# Fitting a Helical Minibinder to a DUF333 Protein

The surface we are looking at belongs to a DUF333 domain-containing protein from Chryseobacterium. Its strands and loops present a cluster of acidic side chains, a methionine among them, and a phenylalanine bordered by small and polar residues. A helical minibinder of 93 residues covers this patch. Structures and outcomes alike come from computation here, and no verdict rests on a measured affinity.

The target sequence is: MKKFIMPAVVMLMATGAAFAAKKTDSSKAVVSGYRFGNAGEPACVITPKSCETSGNIVCTYNGQQLHQLEDSMCGDELFEIVTNP

The starting binder is: QNPMNMPRRFRKAFAAKLSKKHMKIIKKNMKDFKKEVLKNGEKDDRKIARKHRRKFLKEVKKEVKPKDIEKVLFVGAMSFHIMKQELKALLAQ

Predicted complex (target, then binder):
Amino acid sequence: MKKFIMPAVVMLMATGAAFAAKKTDSSKAVVSGYRFGNAGEPACVITPKSCETSGNIVCTYNGQQLHQLEDSMCGDELFEIVTNP
Amino acid sequence: QNPMNMPRRFRKAFAAKLSKKHMKIIKKNMKDFKKEVLKNGEKDDRKIARKHRRKFLKEVKKEVKPKDIEKVLFVGAMSFHIMKQELKALLAQ
């Protein structure tokens, strides 16, 4: 193994932060945010932060992007809760 | 934010080396996922990702020994996430 296992996939890890991917779906739900687990943890671990299923700002907790739990894997990305101004 | 703060478990799974077979399963599923997203555009990327994650899960349960399933699913799920971010950035141009 060189220094990266999946070069094409790894090359974009730097792009995960806040950006303007627009979500036009008005259907929203508030759900618990999950993170990828660490050693000795399940693969997808619940966090104390809640997120929305749609939005424009990626939901993060302690610098980690949060996901919805899907069949014991971390699945869909979640978004920051935005109170309507 | 700095995406280099990958989960420690993800880095450890890479360091523990997945077998050639396990990496092949992940790469094939990433290739199929990428192809479908590029064909259908960004609008359906969440639904397409769910479809391919389900197919990946079924394949892993069938082809991978129980003791290795969790680590293969972990690496695969992270790979789907990273690939999805890459494709969203590409299609947003």

At the outset, binder helix 3 presents R46, R50 and R53 to the acidic region around target E70 and D76. Binder F56, L73 and A77 gather around target M73. Along helix 4, F74, M78 and H81 meet target F36, while K84, Q85 and K88 reach target E77.

We compare each candidate with the working design, the best one so far, beginning with this starting binder.

## Around the target's methionine and acidic patch

Our first candidate combines P to W at position 3, F to L at position 14 and A to V at position 77. The modelled interface deteriorates, and no reliable pose emerges. The two helix 1 positions start without steady target contacts, whereas A77 rests against target M73. A branched valine might crowd that spot, but we cannot separate the replacements.

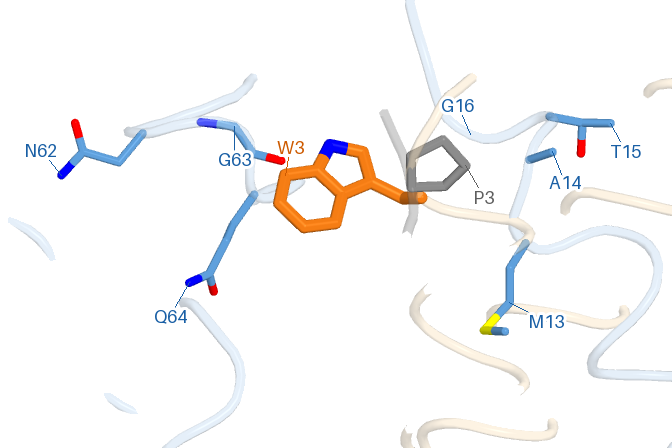
P to W at position 3 is overlaid on the earlier pose, with the old side chain gray, the new one orange and target residues, including G63 and Q64, blue. Only one of the repeated predictions is pictured each time, with dashes for its possible hydrogen bonds; some don't hold up in repeat predictions, and the text doesn't count them.

Next come P to F at position 7, in helix 1, and M to T at position 83, in helix 4. The pair is expected to hurt badly. Neither original residue touches the target consistently, and the candidate cannot be placed with confidence, so contacts offer no explanation.

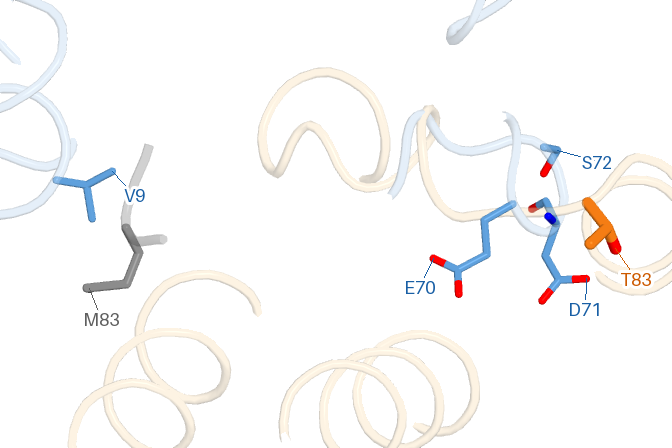
M to T at position 83 appears on the earlier pose with target E70, D71 and S72.

Now take L to V at position 57, in helix 3. This is predicted to be harmful. Leucine lies against target D71, while valine leaves the pose uncertain. Valine is shorter and less comfortable in a helix, and either property could matter.

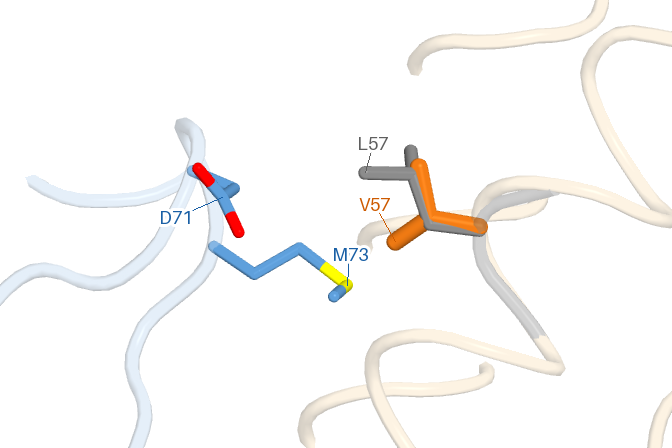
L to V at position 57 is laid onto the earlier pose beside target D71 and M73.

With R to K at position 46, also in helix 3, the modelled interface holds about level. Arginine forms a salt bridge with target D76 and hydrogen bonds to the backbone of target T53 and E77. Lysine merely leans on D76, the pose shifts, and binder K84 loses its salt bridge to target E77. Those contacts seem dispensable here, but with no gain, arginine stays.

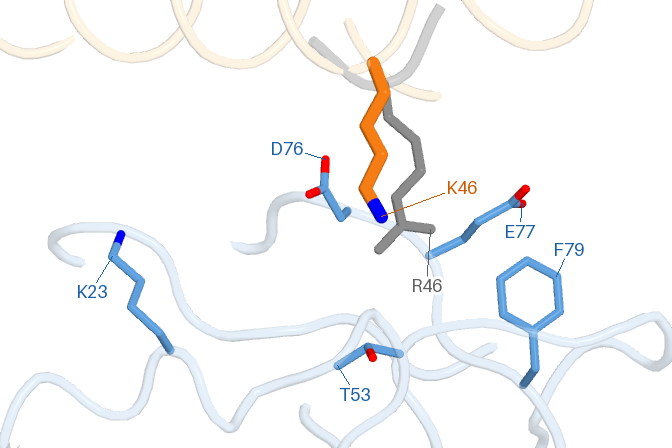
R to K at position 46 is shown with target T53, D76 and E77.

Pairing R to H at position 9, in helix 1, with I to M at position 82, in helix 4, is predicted to be harmless, though no better. Neither position engages the target steadily before or after. The binder shifts, and its R53 leaves target M73 at no apparent cost.

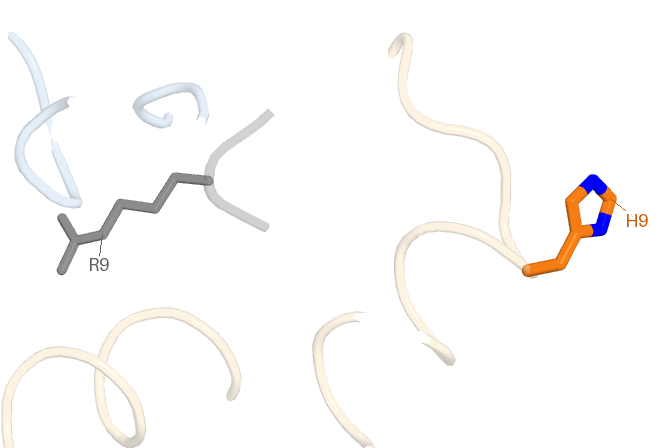
R to H at position 9 is shown with the old binder laid onto the new pose and no target residue near enough to draw.

What about R to V at position 53, in helix 3? The modelled interface deteriorates sharply. Arginine forms salt bridges with target E70 and D76 and lies along target M73 and G75. Valine has neither the charge nor the reach, which probably explains why no dependable pose remains.

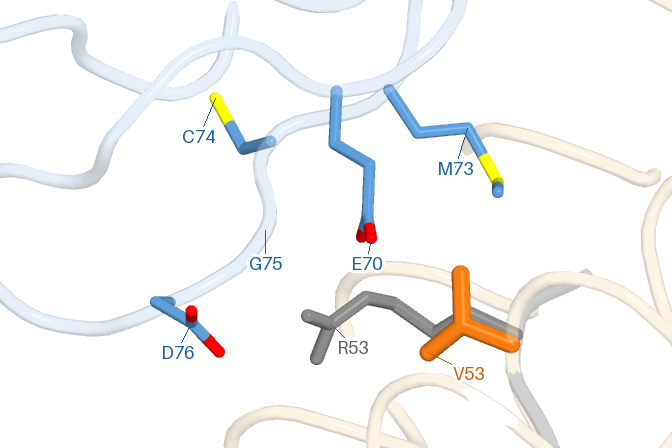
R to V at position 53 is overlaid on the earlier pose near target E70, M73 and D76.

We return to helix 4 for M to D at position 83, which is predicted to be very harmful. Methionine has no steady target contact, yet this replacement alone leaves the pose unresolved. Perhaps methionine supports the binder's own packing, a job that a short, charged aspartate would do poorly.

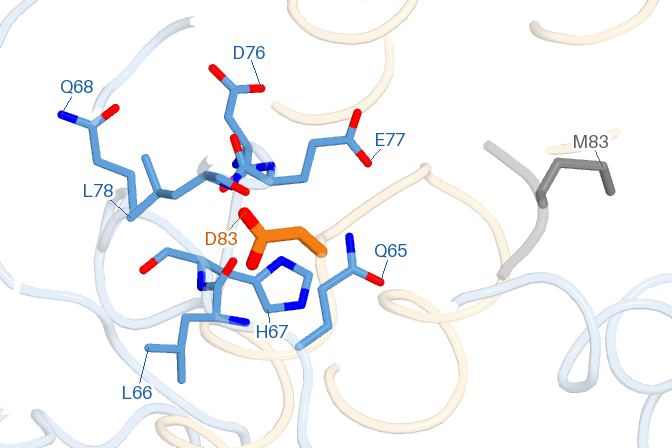
M to D at position 83 sits on the earlier pose with target H67, Q68 and E77.

The next candidate carries M to L at position 6, I to P at position 26 and M to S at position 83. It is expected to hurt severely. None of the originals holds a steady target contact, and the new placement is unreliable. Proline could break helix 2, although removing M83 is again a suspect.

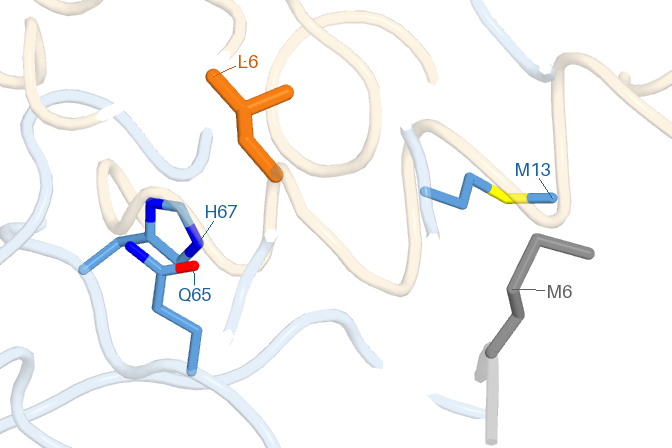
M to L at position 6 is laid onto the earlier pose with target M13, Q65 and H67.

Consider R to K at position 53. The modelled interface deteriorates greatly, with no trustworthy pose. Lysine retains the positive charge, so charge alone appears insufficient. Arginine's broad, flat guanidinium group may span target E70 and D76 in a way that lysine's single amino group cannot.

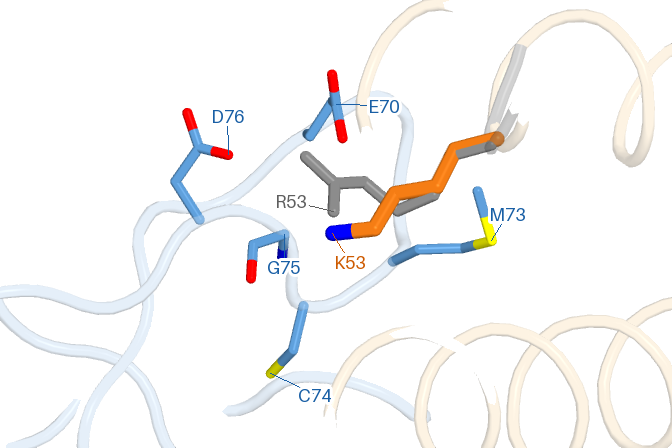
R to K at position 53 appears on the earlier pose beside target E70, G75 and D76.

## Helix 1 and the contact with target D71

Here we combine M to L at position 4, R to P at position 9 and I to L at position 82. The set is predicted to make little difference. None of these positions starts with a steady target contact, and afterwards only L4 grazes target G63. The pose moves, and binder Q85 loses its hydrogen bond to target E77. The starting binder remains our working design.

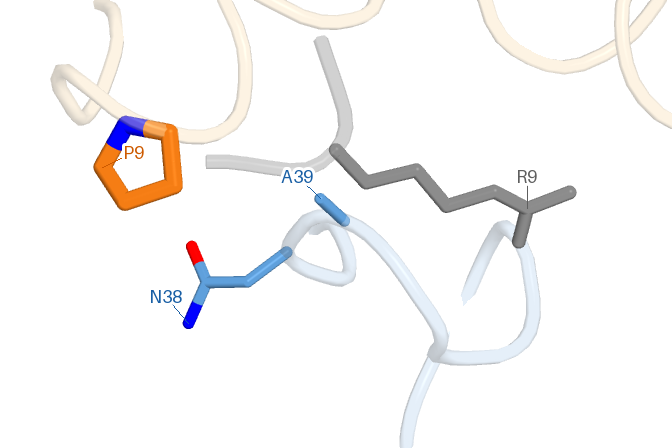
R to P at position 9 is shown near target N38 and A39, with the old binder laid onto the new pose.

Now take F to K at position 10, F to M at position 14 and L to F at position 57. The modelled interface improves greatly, and all three enter the working design. In a shifted pose, K10 hydrogen bonds to target N38, where phenylalanine has no steady partner. F57 keeps leucine's contact with target D71 and adds target M73, which binder R53 releases. Position 14 still lacks a steady contact. Both the polar tip and the broader ring plausibly help, but neither is tested alone.

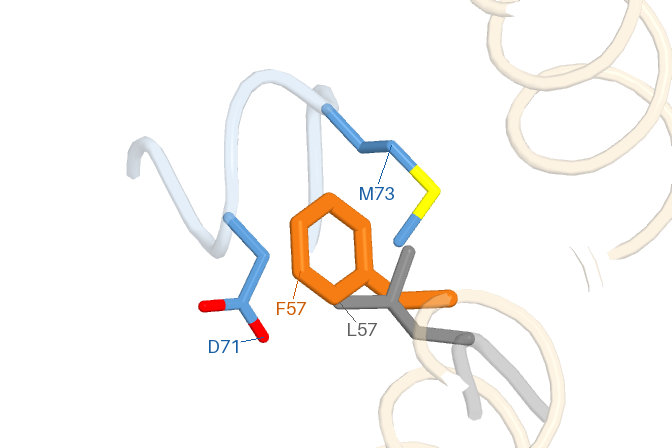
L to F at position 57 is shown beside target D71 and M73.

Then come P to L at position 7 and E to G at position 42. They are expected to help, and both are carried forward. Unlike proline, L7 settles against target F36, a natural partner for a nonpolar side chain. Position 42, in a loop, has no steady target contact either way. As the pose adjusts, binder F74 meets target G37 and binder H81 hydrogen bonds to target Q65, while binder A77 leaves F36. Leucine offers the more visible explanation, though glycine's flexibility may contribute.

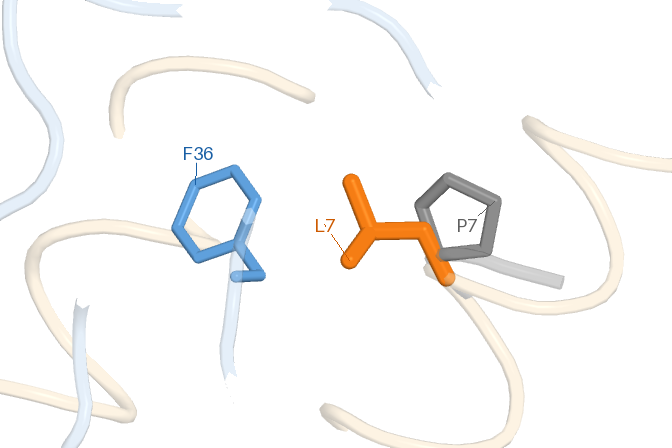
P to L at position 7 is shown with target F36.

On this working design, F to Y at position 57 is predicted to be harmless. Phenylalanine by now touches only target D71, and tyrosine reaches target M73 as well. The site seems to accept either ring, and with no clear advantage to the hydroxyl, phenylalanine stays.

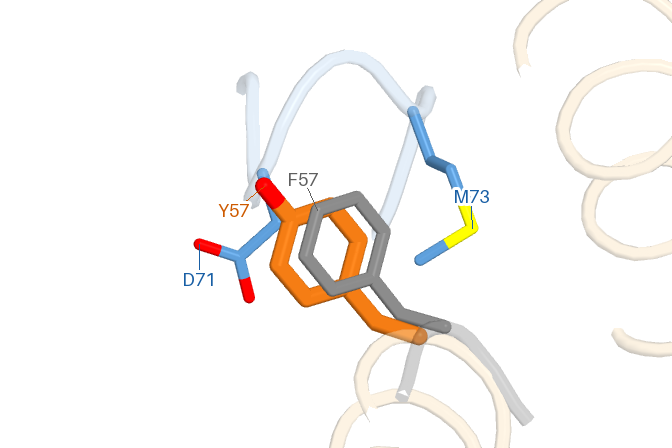
F to Y at position 57 appears next to target D71 and M73.

## Across the acidic patch and target F36

With R to H at position 53, the modelled interface deteriorates steeply. Histidine hydrogen bonds to target E70 and touches target M73 and G75, but arginine's salt bridges to E70 and D76 disappear. Binder R50 picks up a bridge to target E70, while binder H81 loses its bond to target Q65. Shorter and mostly neutral, histidine apparently cannot serve both acids.

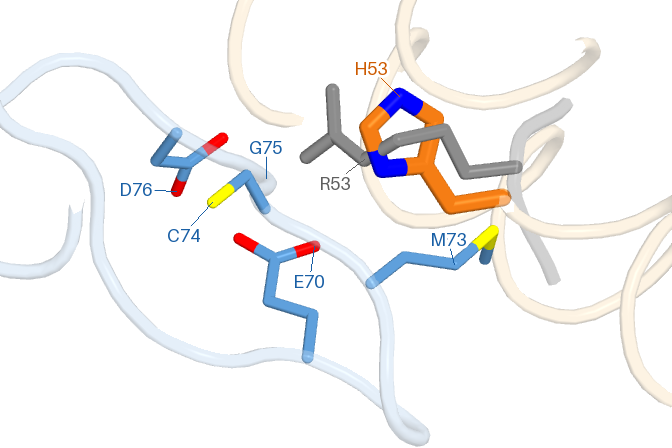
R to H at position 53 is shown among target E70, M73, G75 and D76.

Over on helix 4, M to Y at position 78 is expected to hurt a great deal. Both side chains contact target F36, but with tyrosine, binder L7 loses F36 and binder K10 loses its hydrogen bond to the backbone of target G37. The rigid ring may keep its own contact while displacing helix 1.

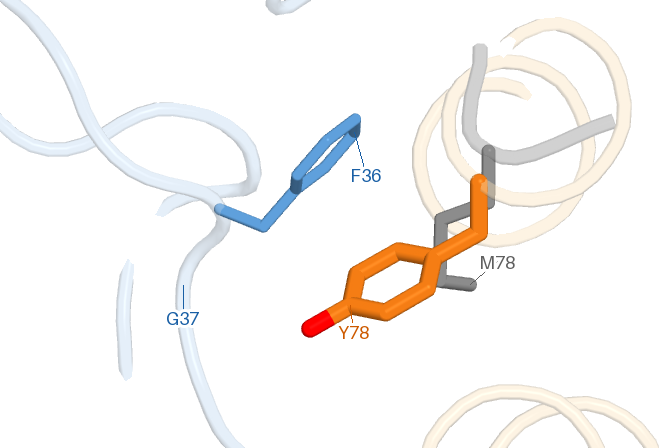
M to Y at position 78 is shown beside target F36 and G37.

Our next pair is L to M at position 7 and R to L at position 50. It is predicted to be strongly harmful. Methionine preserves the contact with target F36, but L50 only brushes target E70, giving up arginine's salt bridge to target D76. Binder H81 also loses its bond to target Q65. The missing charge is the likelier cause, though the pair cannot prove it.

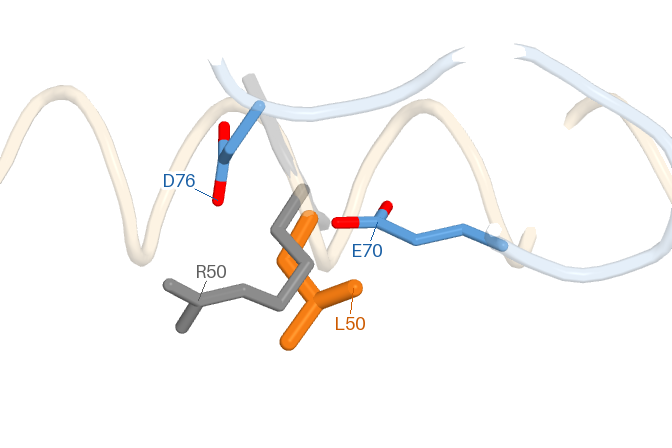
R to L at position 50 appears with target E70 and D76.

Now combine K to N at position 10, R to N at position 46 and F to H at position 57. The modelled interface deteriorates. N10 keeps the backbone hydrogen bond to target G37 but loses target N38. N46 trades arginine's salt bridge and backbone bonds for glancing contact with target D76 and E77. H57 retains target D71 and adds M73, which binder F56 releases. Shorter polar side chains may simply fall short, but we cannot assign the blame to one.

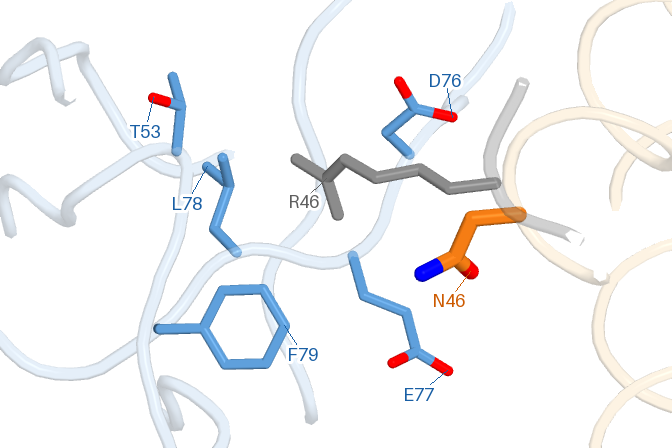
R to N at position 46 is shown near target T53, D76 and E77.

## Helix 4 and the loop around target A43

What about F to G at position 74? This is predicted to be helpful, and glycine joins the working design. Phenylalanine presses against target G37 and A43, whereas glycine scarcely reaches A43. Binder K10 moves its backbone hydrogen bond from target G37 to F36 and nestles against N38, despite approaching the target's positively charged R35. Removing the ring may give helix 1 room to settle.

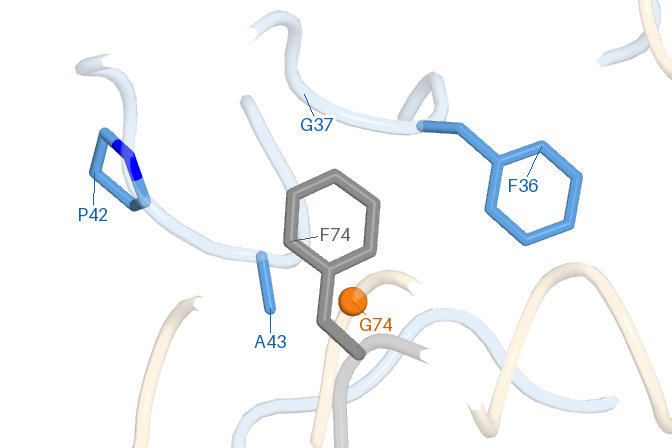
F to G at position 74 is shown with target F36, G37, P42 and A43.

Take F to M at position 56, L to I at position 73 and M to V at position 78. Together they are expected to hurt. Binder positions 56 and 73 still meet target M73, I73 adds target A43 and S72, and position 78 still meets target F36. Elsewhere, binder M14, R50 and A77 lose their packing against target N38, D76 and F36, respectively. The altered shapes may disturb their neighbours, though no single replacement is isolated.

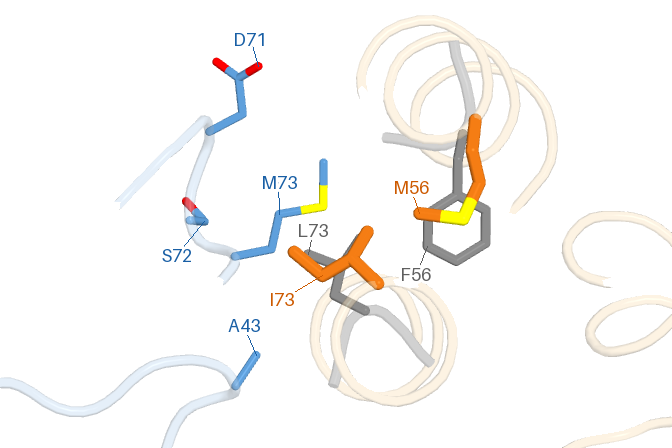
L to I at position 73 and F to M at position 56 appear with target A43, S72 and M73.

## What this surface asks of a binder

The best design overall carries L7, K10, M14, G42, F57 and G74, and its confidently modelled interface ranks far above that of the start.

Its sequence is: QNPMNMLRRKRKAMAAKLSKKHMKIIKKNMKDFKKEVLKNGGKDDRKIARKHRRKFFKEVKKEVKPKDIEKVLGVGAMSFHIMKQELKALLAQ

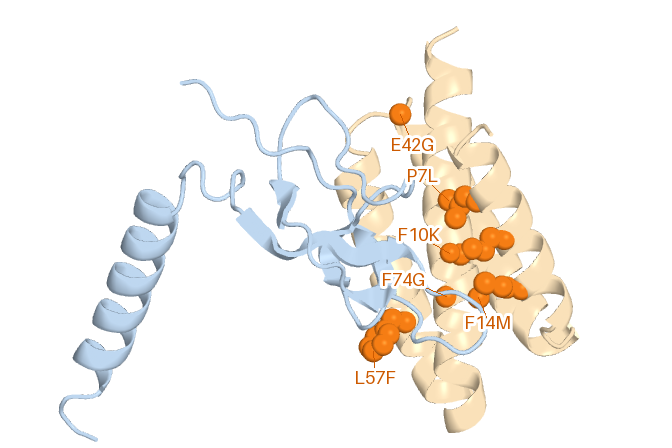
The whole final complex shows the target in pale blue and the binder in pale orange, with side chains that differ from the start as orange spheres.

At the acidic patch, the predictions favor long, positive side chains on binder helix 3. Arginine at 53, bridging target E70 and D76, is the clearest case, since valine, lysine and histidine all fare far worse. Binder R50 probably matters too, while position 46 accepts lysine. Binder F56, L73 and A77 supply nonpolar cover for target M73, and position 57 suits phenylalanine or tyrosine beside target D71.

Around target F36, the predictions favor nonpolar binder residues such as L7 and M78, with tiny glycine at 74. Binder K10 and M14 meet target N38, although their benefit, like that of L7, is seen only in combination. Further along helix 4, H81 hydrogen bonds to target Q65, and K84 and Q85 provide polar partners for target E77, though none is varied here.

The predictions argue against tyrosine at binder position 78, valine at 57, and removing M83, even though it makes no steady target contact. They favor choosing each side chain for how it lets its neighbours sit, as well as for what it touches.